Student: Which surface does this small binder cover on its target, the large ribosomal subunit protein uL24?

The target sequence is MKIKIGDHVRVTTGKNKGKDGKVQQVFPPSQRLIVEGVNKTIKHLRKQRGGQRGQKIEYFAPIHLSNVRLISPKSGVEGRVGFKKIHTEGLVKKVRQICKKGTREDIE

The starting binder is QDFFYVTIRKKSGDSEVAYLIVVDDDGEAVYIVRVDLKTKEPEILEGDGIELISSSDNTYVFKDADGNVFVFRVERQ

Predicted complex (target, then binder):
Amino acid sequence: MKIKIGDHVRVTTGKNKGKDGKVQQVFPPSQRLIVEGVNKTIKHLRKQRGGQRGQKIEYFAPIHLSNVRLISPKSGVEGRVGFKKIHTEGLVKKVRQICKKGTREDIE
Amino acid sequence: QDFFYVTIRKKSGDSEVAYLIVVDDDGEAVYIVRVDLKTKEPEILEGDGIELISSSDNTYVFKDADGNVFVFRVERQ
């Protein structure tokens, strides 16, 4: 998946537009991710058998990959994820880039 | 239906707990388990028909009434 755990992203649309955070989890089959501080959701727990009193649990619900931009750890530039191939010692390796306005920045 | 897994850690006095949360496509928590990180004891807080089927070495395996299996690994910080 082009976004990885530990990446810094900004939300581009919806109720969380403009928020940024660290990617905590990714879900490749559905192209969704969990971003710290983004899509905060509250679950209210009622009194349970076994003695636990009513509580509220806050968590960050998944958001779709298409609704975020990658933020460069080096420059802070925000953009889409691109790739380039590097040929080293007879191996081909893809490394990620940030793409904005016809420019590309290596982030790995 | 796709499920998403969220883990939240909280401190409470001398102990720490982990919330293991199964979230559906709409972002709603459908199963919630609290694990005391000192005693390793799990408690099911939300979810009709979910049951613990094994626990070992900070790994907890749950099954719901539909046969879905949920595997959680809880690491100390």

Tutor: Mostly strands, with the target's Phe27, Ser30, Arg32 and Pro62 at one end and its Lys43, Leu45, Ile57 and Tyr59 further along. All structures and binding changes here are predicted by computer, not measured. Each trial alters the best binder so far, the template.

Student: The first trial swaps the binder's Asp2→Leu and Gly27→Ile. Asp2 grazes the target's Ser30, and Gly27 makes a backbone hydrogen bond to its Tyr59. What happens?

Tutor: Predicted binding is weaker, and no reliable bound structure emerges. A branched side chain may not suit that glycine's loop, but either swap could be responsible.

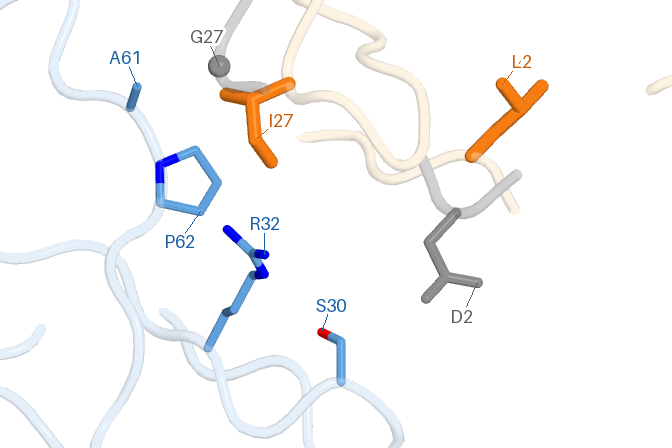
Gly27→Ile and Asp2→Leu with the target's Ser30, Arg32, Ala61 and Pro62; old side chains are gray, new ones orange and target residues blue. The close-ups each come from a single predicted structure, whose polar contacts are dashed; only those that persist from model to model count as bonds in the text.

Student: What about Ile8→Leu, where the isoleucine rests against the target's Tyr59?

Tutor: Predicted binding is about the same, so Ile8 stays. Leucine meets the same ring, which apparently accepts either hydrophobic shape.

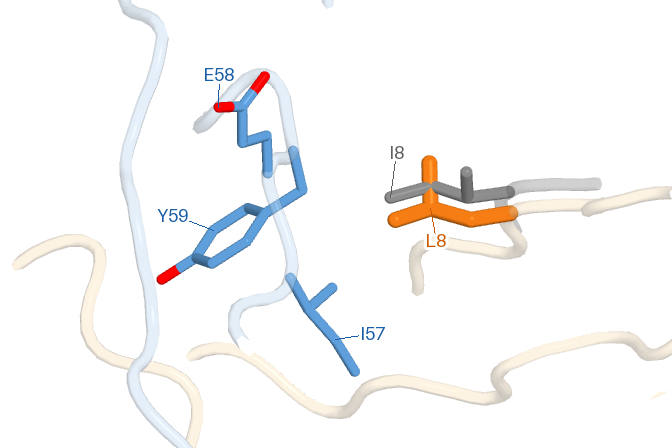
Ile8→Leu beside the target's Ile57, Glu58 and Tyr59.

Student: And Lys10→Leu with Ile21→Phe? Lys10 brushes the target's Lys56, while Ile21 leans on its Tyr59.

Tutor: The pair gives weaker predicted binding and is dropped. There is no dependable bound arrangement to inspect. Phenylalanine might crowd Tyr59, though losing the lysine could also matter.

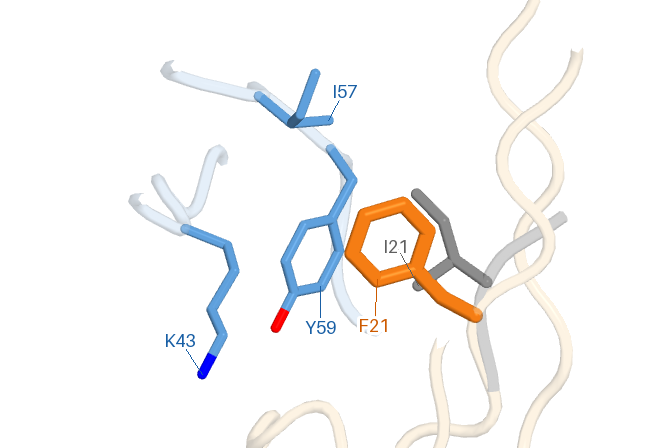
Ile21→Phe near the target's Lys43, Ile57 and Tyr59.

Student: Next come Ile32→Val and Val69→Thr. Ile32 lies against the target's Lys43, and Val69 has no lasting target contact.

Tutor: Predicted binding is stronger, and both swaps enter the template. Val32 meets the target's Leu45 and Ile57, while Thr69 makes no steady contact. The binder's Ile21 also reaches Ile57, and its Ala29 gains a backbone hydrogen bond to Lys43. The smaller valine may let the surfaces settle together, but neither swap is tested alone.

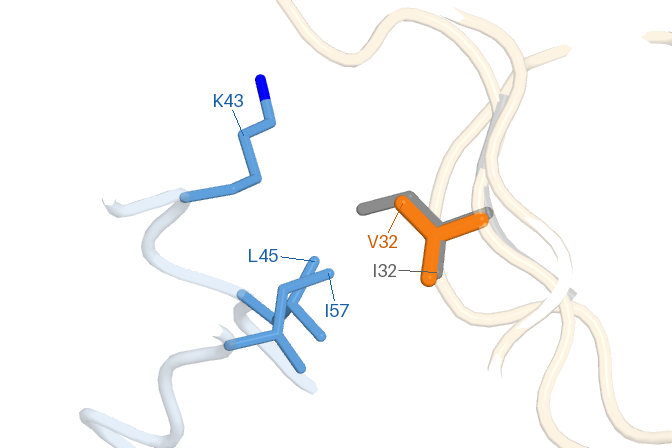
Ile32→Val among the target's Lys43, Leu45 and Ile57.

Student: How do Asp25→Asn and Leu45→Glu fare? Asp25 has a backbone hydrogen bond to the target's Arg32, and the binder's Leu45 touches the target's own Leu45.

Tutor: They leave predicted binding much as it was, and neither is kept. Both contacts survive, plausibly because backbone bonding needs no particular side chain and glutamate has a nonpolar stem. Elsewhere, the binder's Lys10 bonds to the backbone of the target's Lys56, Tyr19 meets the target's Leu45, and Glu43 forms a salt bridge with the target's Arg49, all without net benefit.

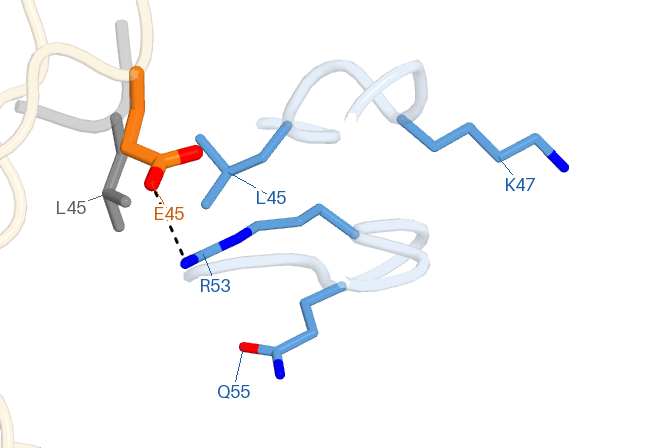
Leu45→Glu near the target's Leu45, Lys47, Arg53 and Gln55.

Student: What of Tyr5→Pro? The tyrosine's contact is a backbone hydrogen bond to the target's Gln25.

Tutor: Predicted binding is far stronger, and Pro5 joins the template. It makes the same bond, so the contacts don't explain the gain. Proline's ring restricts the backbone and may hold this strand in a shape that suits the target.

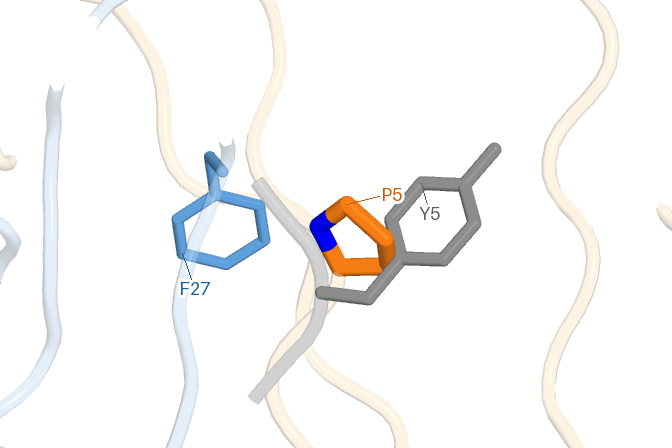
Tyr5→Pro beside the target's Phe27.

Student: Arg76→Asp reverses a charge on a binder loop with no steady target contact. Does it matter?

Tutor: Predicted binding hardly moves, so Arg76 remains. Aspartate makes no steady contact either, probably being too far away. The binder's Pro5 now touches the target's Phe27, to no evident advantage.

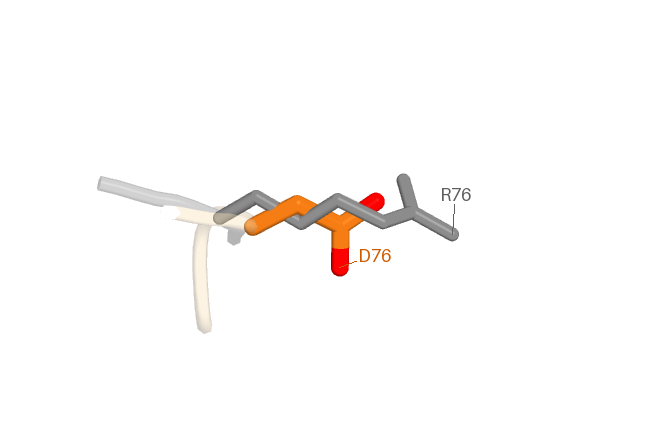
Arg76→Asp, with no target residue close enough to draw.

Student: And Val6→Met, where the valine only skims the target's Gln25 and Ile34?

Tutor: This gives stronger predicted binding, and Met6 is carried forward. It nestles against the target's Ile34 and Tyr59. The longer, flexible side chain likely fills hydrophobic space that valine can hardly reach.

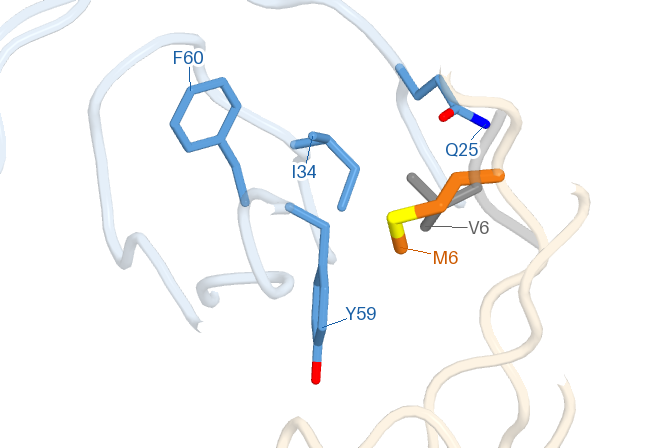
Val6→Met with the target's Gln25, Ile34, Tyr59 and Phe60.

Student: What does Leu45→Val do at the binder's contact with the target's Leu45?

Tutor: It makes little difference to predicted binding, and leucine stays. Valine holds the contact, and the binder's Lys10 and Tyr19 again engage the target's Lys56 backbone and Leu45, respectively. This spot seems undemanding about side-chain length.

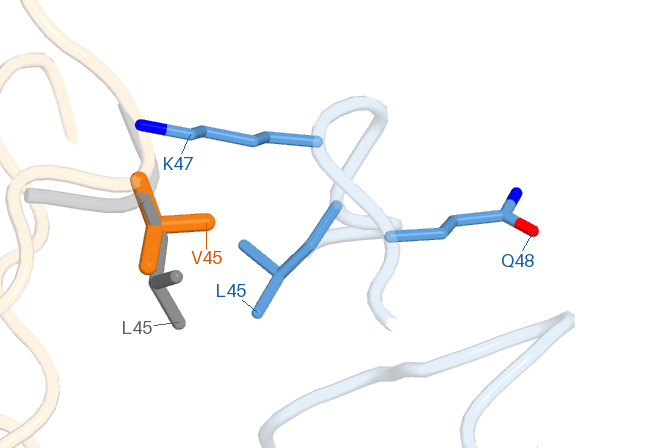
Leu45→Val near the target's Leu45, Lys47 and Gln48.

Student: Suppose that swap comes with Glu43→Lys, where the binder's glutamate grazes the target's Lys47?

Tutor: Predicted binding is again level with the template, which stands. The new lysine hydrogen-bonds to the target's Gln48, valine keeps the leucine contact, and the binder's Lys10 bond reappears. Such polar contacts may gain little because water offers competing partners.

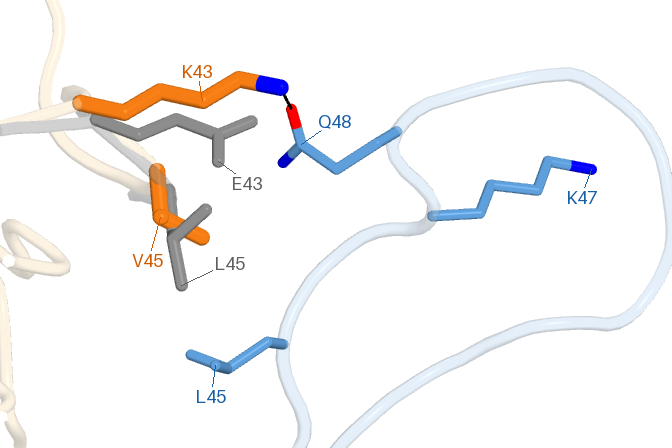
Leu45→Val and Glu43→Lys beside the target's Leu45, Lys47 and Gln48.

Student: Then there is Pro5→Leu, at the backbone bond to the target's Gln25.

Tutor: Predicted binding becomes weaker, so proline is retained. Leucine preserves that bond, and the binder's Asp25 gains a backbone bond to the target's Arg32, but Ile21 loses the target's Tyr59. With tyrosine and leucine both trailing proline, backbone restraint is a plausible explanation.

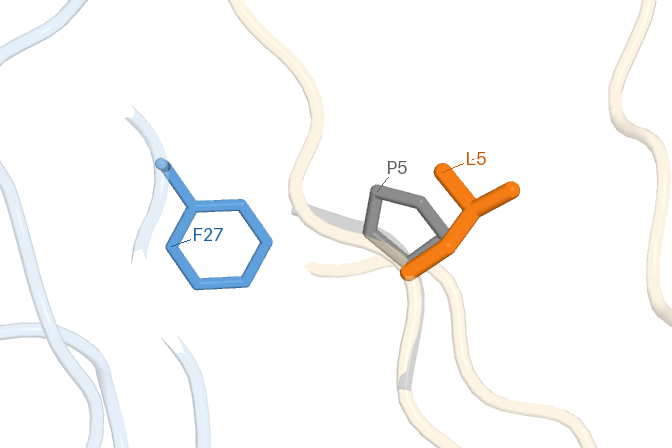
Pro5→Leu next to the target's Phe27.

Student: How about Ser12→Glu? The serine has no regular partner on the target.

Tutor: There is no real shift in predicted binding, and Ser12 stays. Glutamate just brushes the target's Gln55, and the contact between the two chains' Leu45 residues disappears. Position 12 seems too peripheral to contribute much.

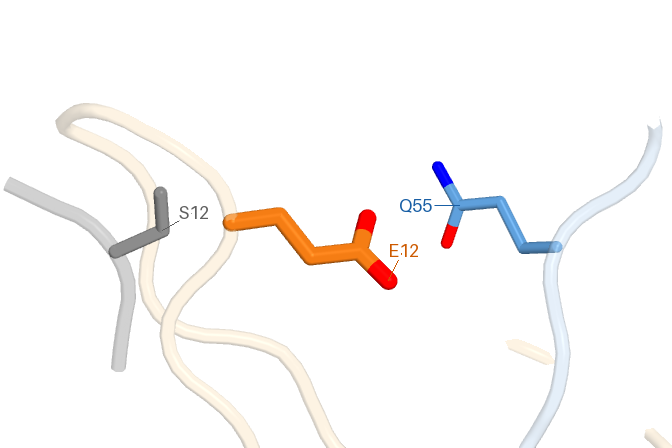
Ser12→Glu near the target's Gln55.

Student: Phe4 sits against the target's Phe27, Ser30, Arg32 and Pro62. What comes of Phe4→Tyr?

Tutor: Predicted binding holds steady, so the template keeps Phe4. Tyrosine retains those contacts and adds a hydrogen bond to Ser30. That bond may only repay the cost of taking its hydroxyl out of water.

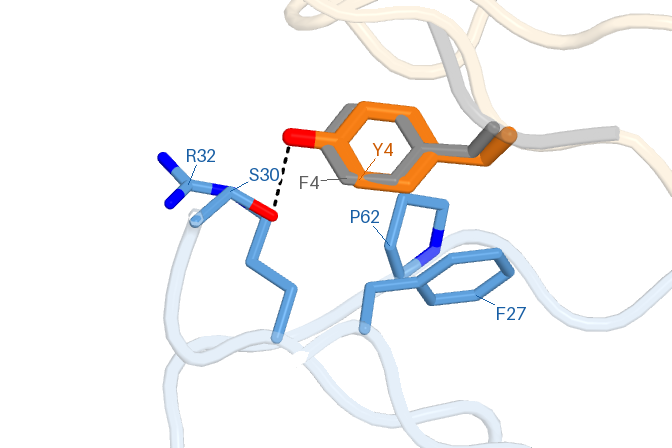
Phe4→Tyr with the target's Phe27, Ser30, Arg32 and Pro62.

Student: And Phe4→Trp in that same patch, together with Leu45→Glu at the contact with the target's Leu45?

Tutor: Predicted binding is far weaker, and both are discarded. Trp4 loses the target's Ser30, and the binder's Pro5 loses its bond to Gln25. Glu45 touches the target's Leu45 and Lys47 and forms a salt bridge with Arg49, but the binder's Arg34 also nears that arginine, bringing like charges together. The Lys10 and Tyr19 contacts return too. Since Glu45 was tolerated in an earlier pair, I suspect tryptophan's bulk, though this trial doesn't isolate it.

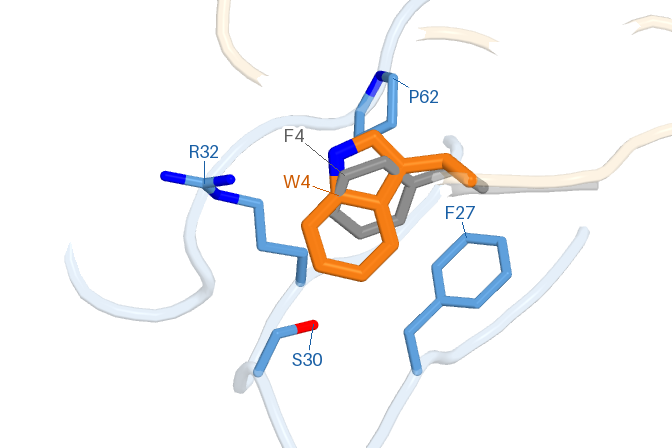
Phe4→Trp with the target's Phe27, Ser30, Arg32 and Pro62.

Student: What about Thr7→Val, where the threonine makes no lasting target contact?

Tutor: Predicted binding is essentially unchanged, and Thr7 remains. Valine finds no partner either. Strand side chains alternate direction, so with positions 6 and 8 facing the target, this one probably points away.

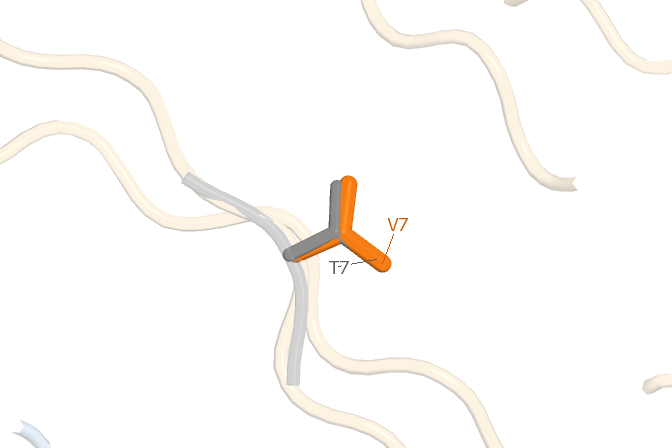
Thr7→Val, with no target residue near enough to show.

Student: Now the binder's Ile8→Leu and Glu43→Lys are combined. The old residues rest on the target's Tyr59 and skim its Lys47, respectively.

Tutor: Predicted binding stays comparable, and neither is adopted. Leu8 keeps Tyr59, although the binder's Ile21 loses it, and the new lysine only grazes the target's Arg49. Both positions appear to tolerate these alternatives.

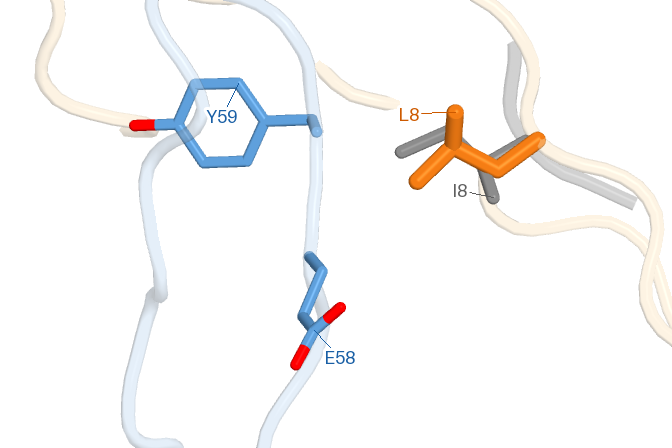
Ile8→Leu beside the target's Glu58 and Tyr59.

Student: How does Arg76→Asp fare with Met6 in the template? The arginine still has no steady target contact.

Tutor: Once more, predicted binding is about the same, and the swap is left out. Aspartate finds no target partner, which again suggests this charge matters little.

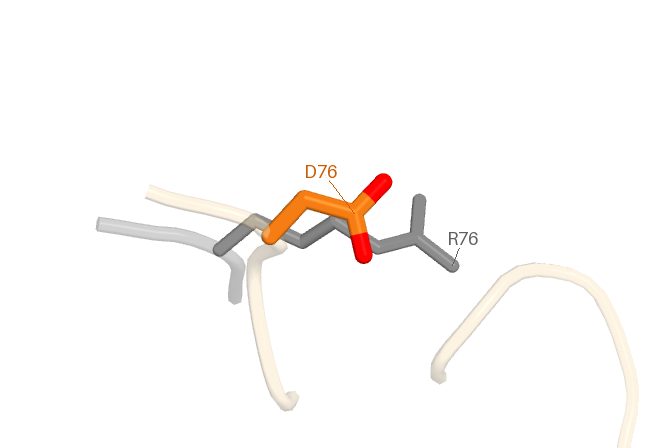
Arg76→Asp, with no target residue within drawing range.

Student: So which design is best overall?

Tutor: The template carrying Tyr5→Pro, Val6→Met, Ile32→Val and Val69→Thr. Its predicted binding is far stronger than the starting binder's, and its interface is modelled with confidence.

Its sequence is QDFFPMTIRKKSGDSEVAYLIVVDDDGEAVYVVRVDLKTKEPEILEGDGIELISSSDNTYVFKDADGNTFVFRVERQ

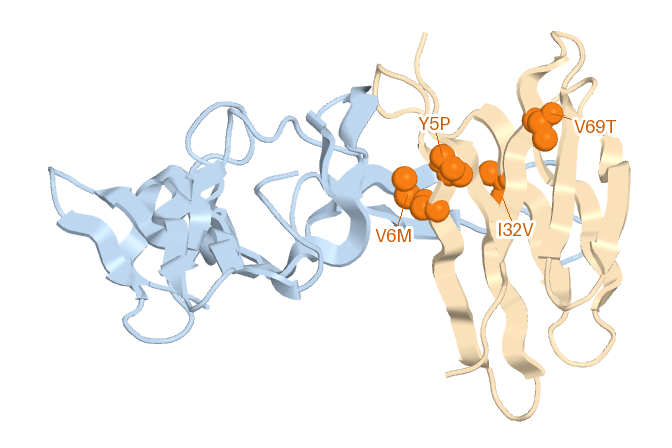
The whole final complex, with the target pale blue, the binder pale orange and side chains that differ from the start as orange spheres.

Student: What does this target want from a binder?

Tutor: The predictions favor hydrophobic side chains around the target's Tyr59, supplied by the binder's Met6, Ile8, Ile21, Val23 and Ala29, with Met6 long enough to reach Ile34 too. They favor proline at binder position 5, and phenylalanine or tyrosine at position 4 against the target's Phe27, Ser30, Arg32 and Pro62.

Further along, the binder's compact Val32 meets the target's Leu45 and Ile57, and its Tyr19 also covers Ile57. The target's Lys43 takes a salt bridge from the binder's acidic Glu46, while Gly27 and Ala29 anchor the binder's loop through backbone hydrogen bonds.

Avoid giving up Pro5, and be wary of extra bulk at binder positions 4, 21 and 27, remembering that those designs with weaker predicted binding each carried a second swap. The added polar contacts and altered charges tried around the edges bring no predicted gain.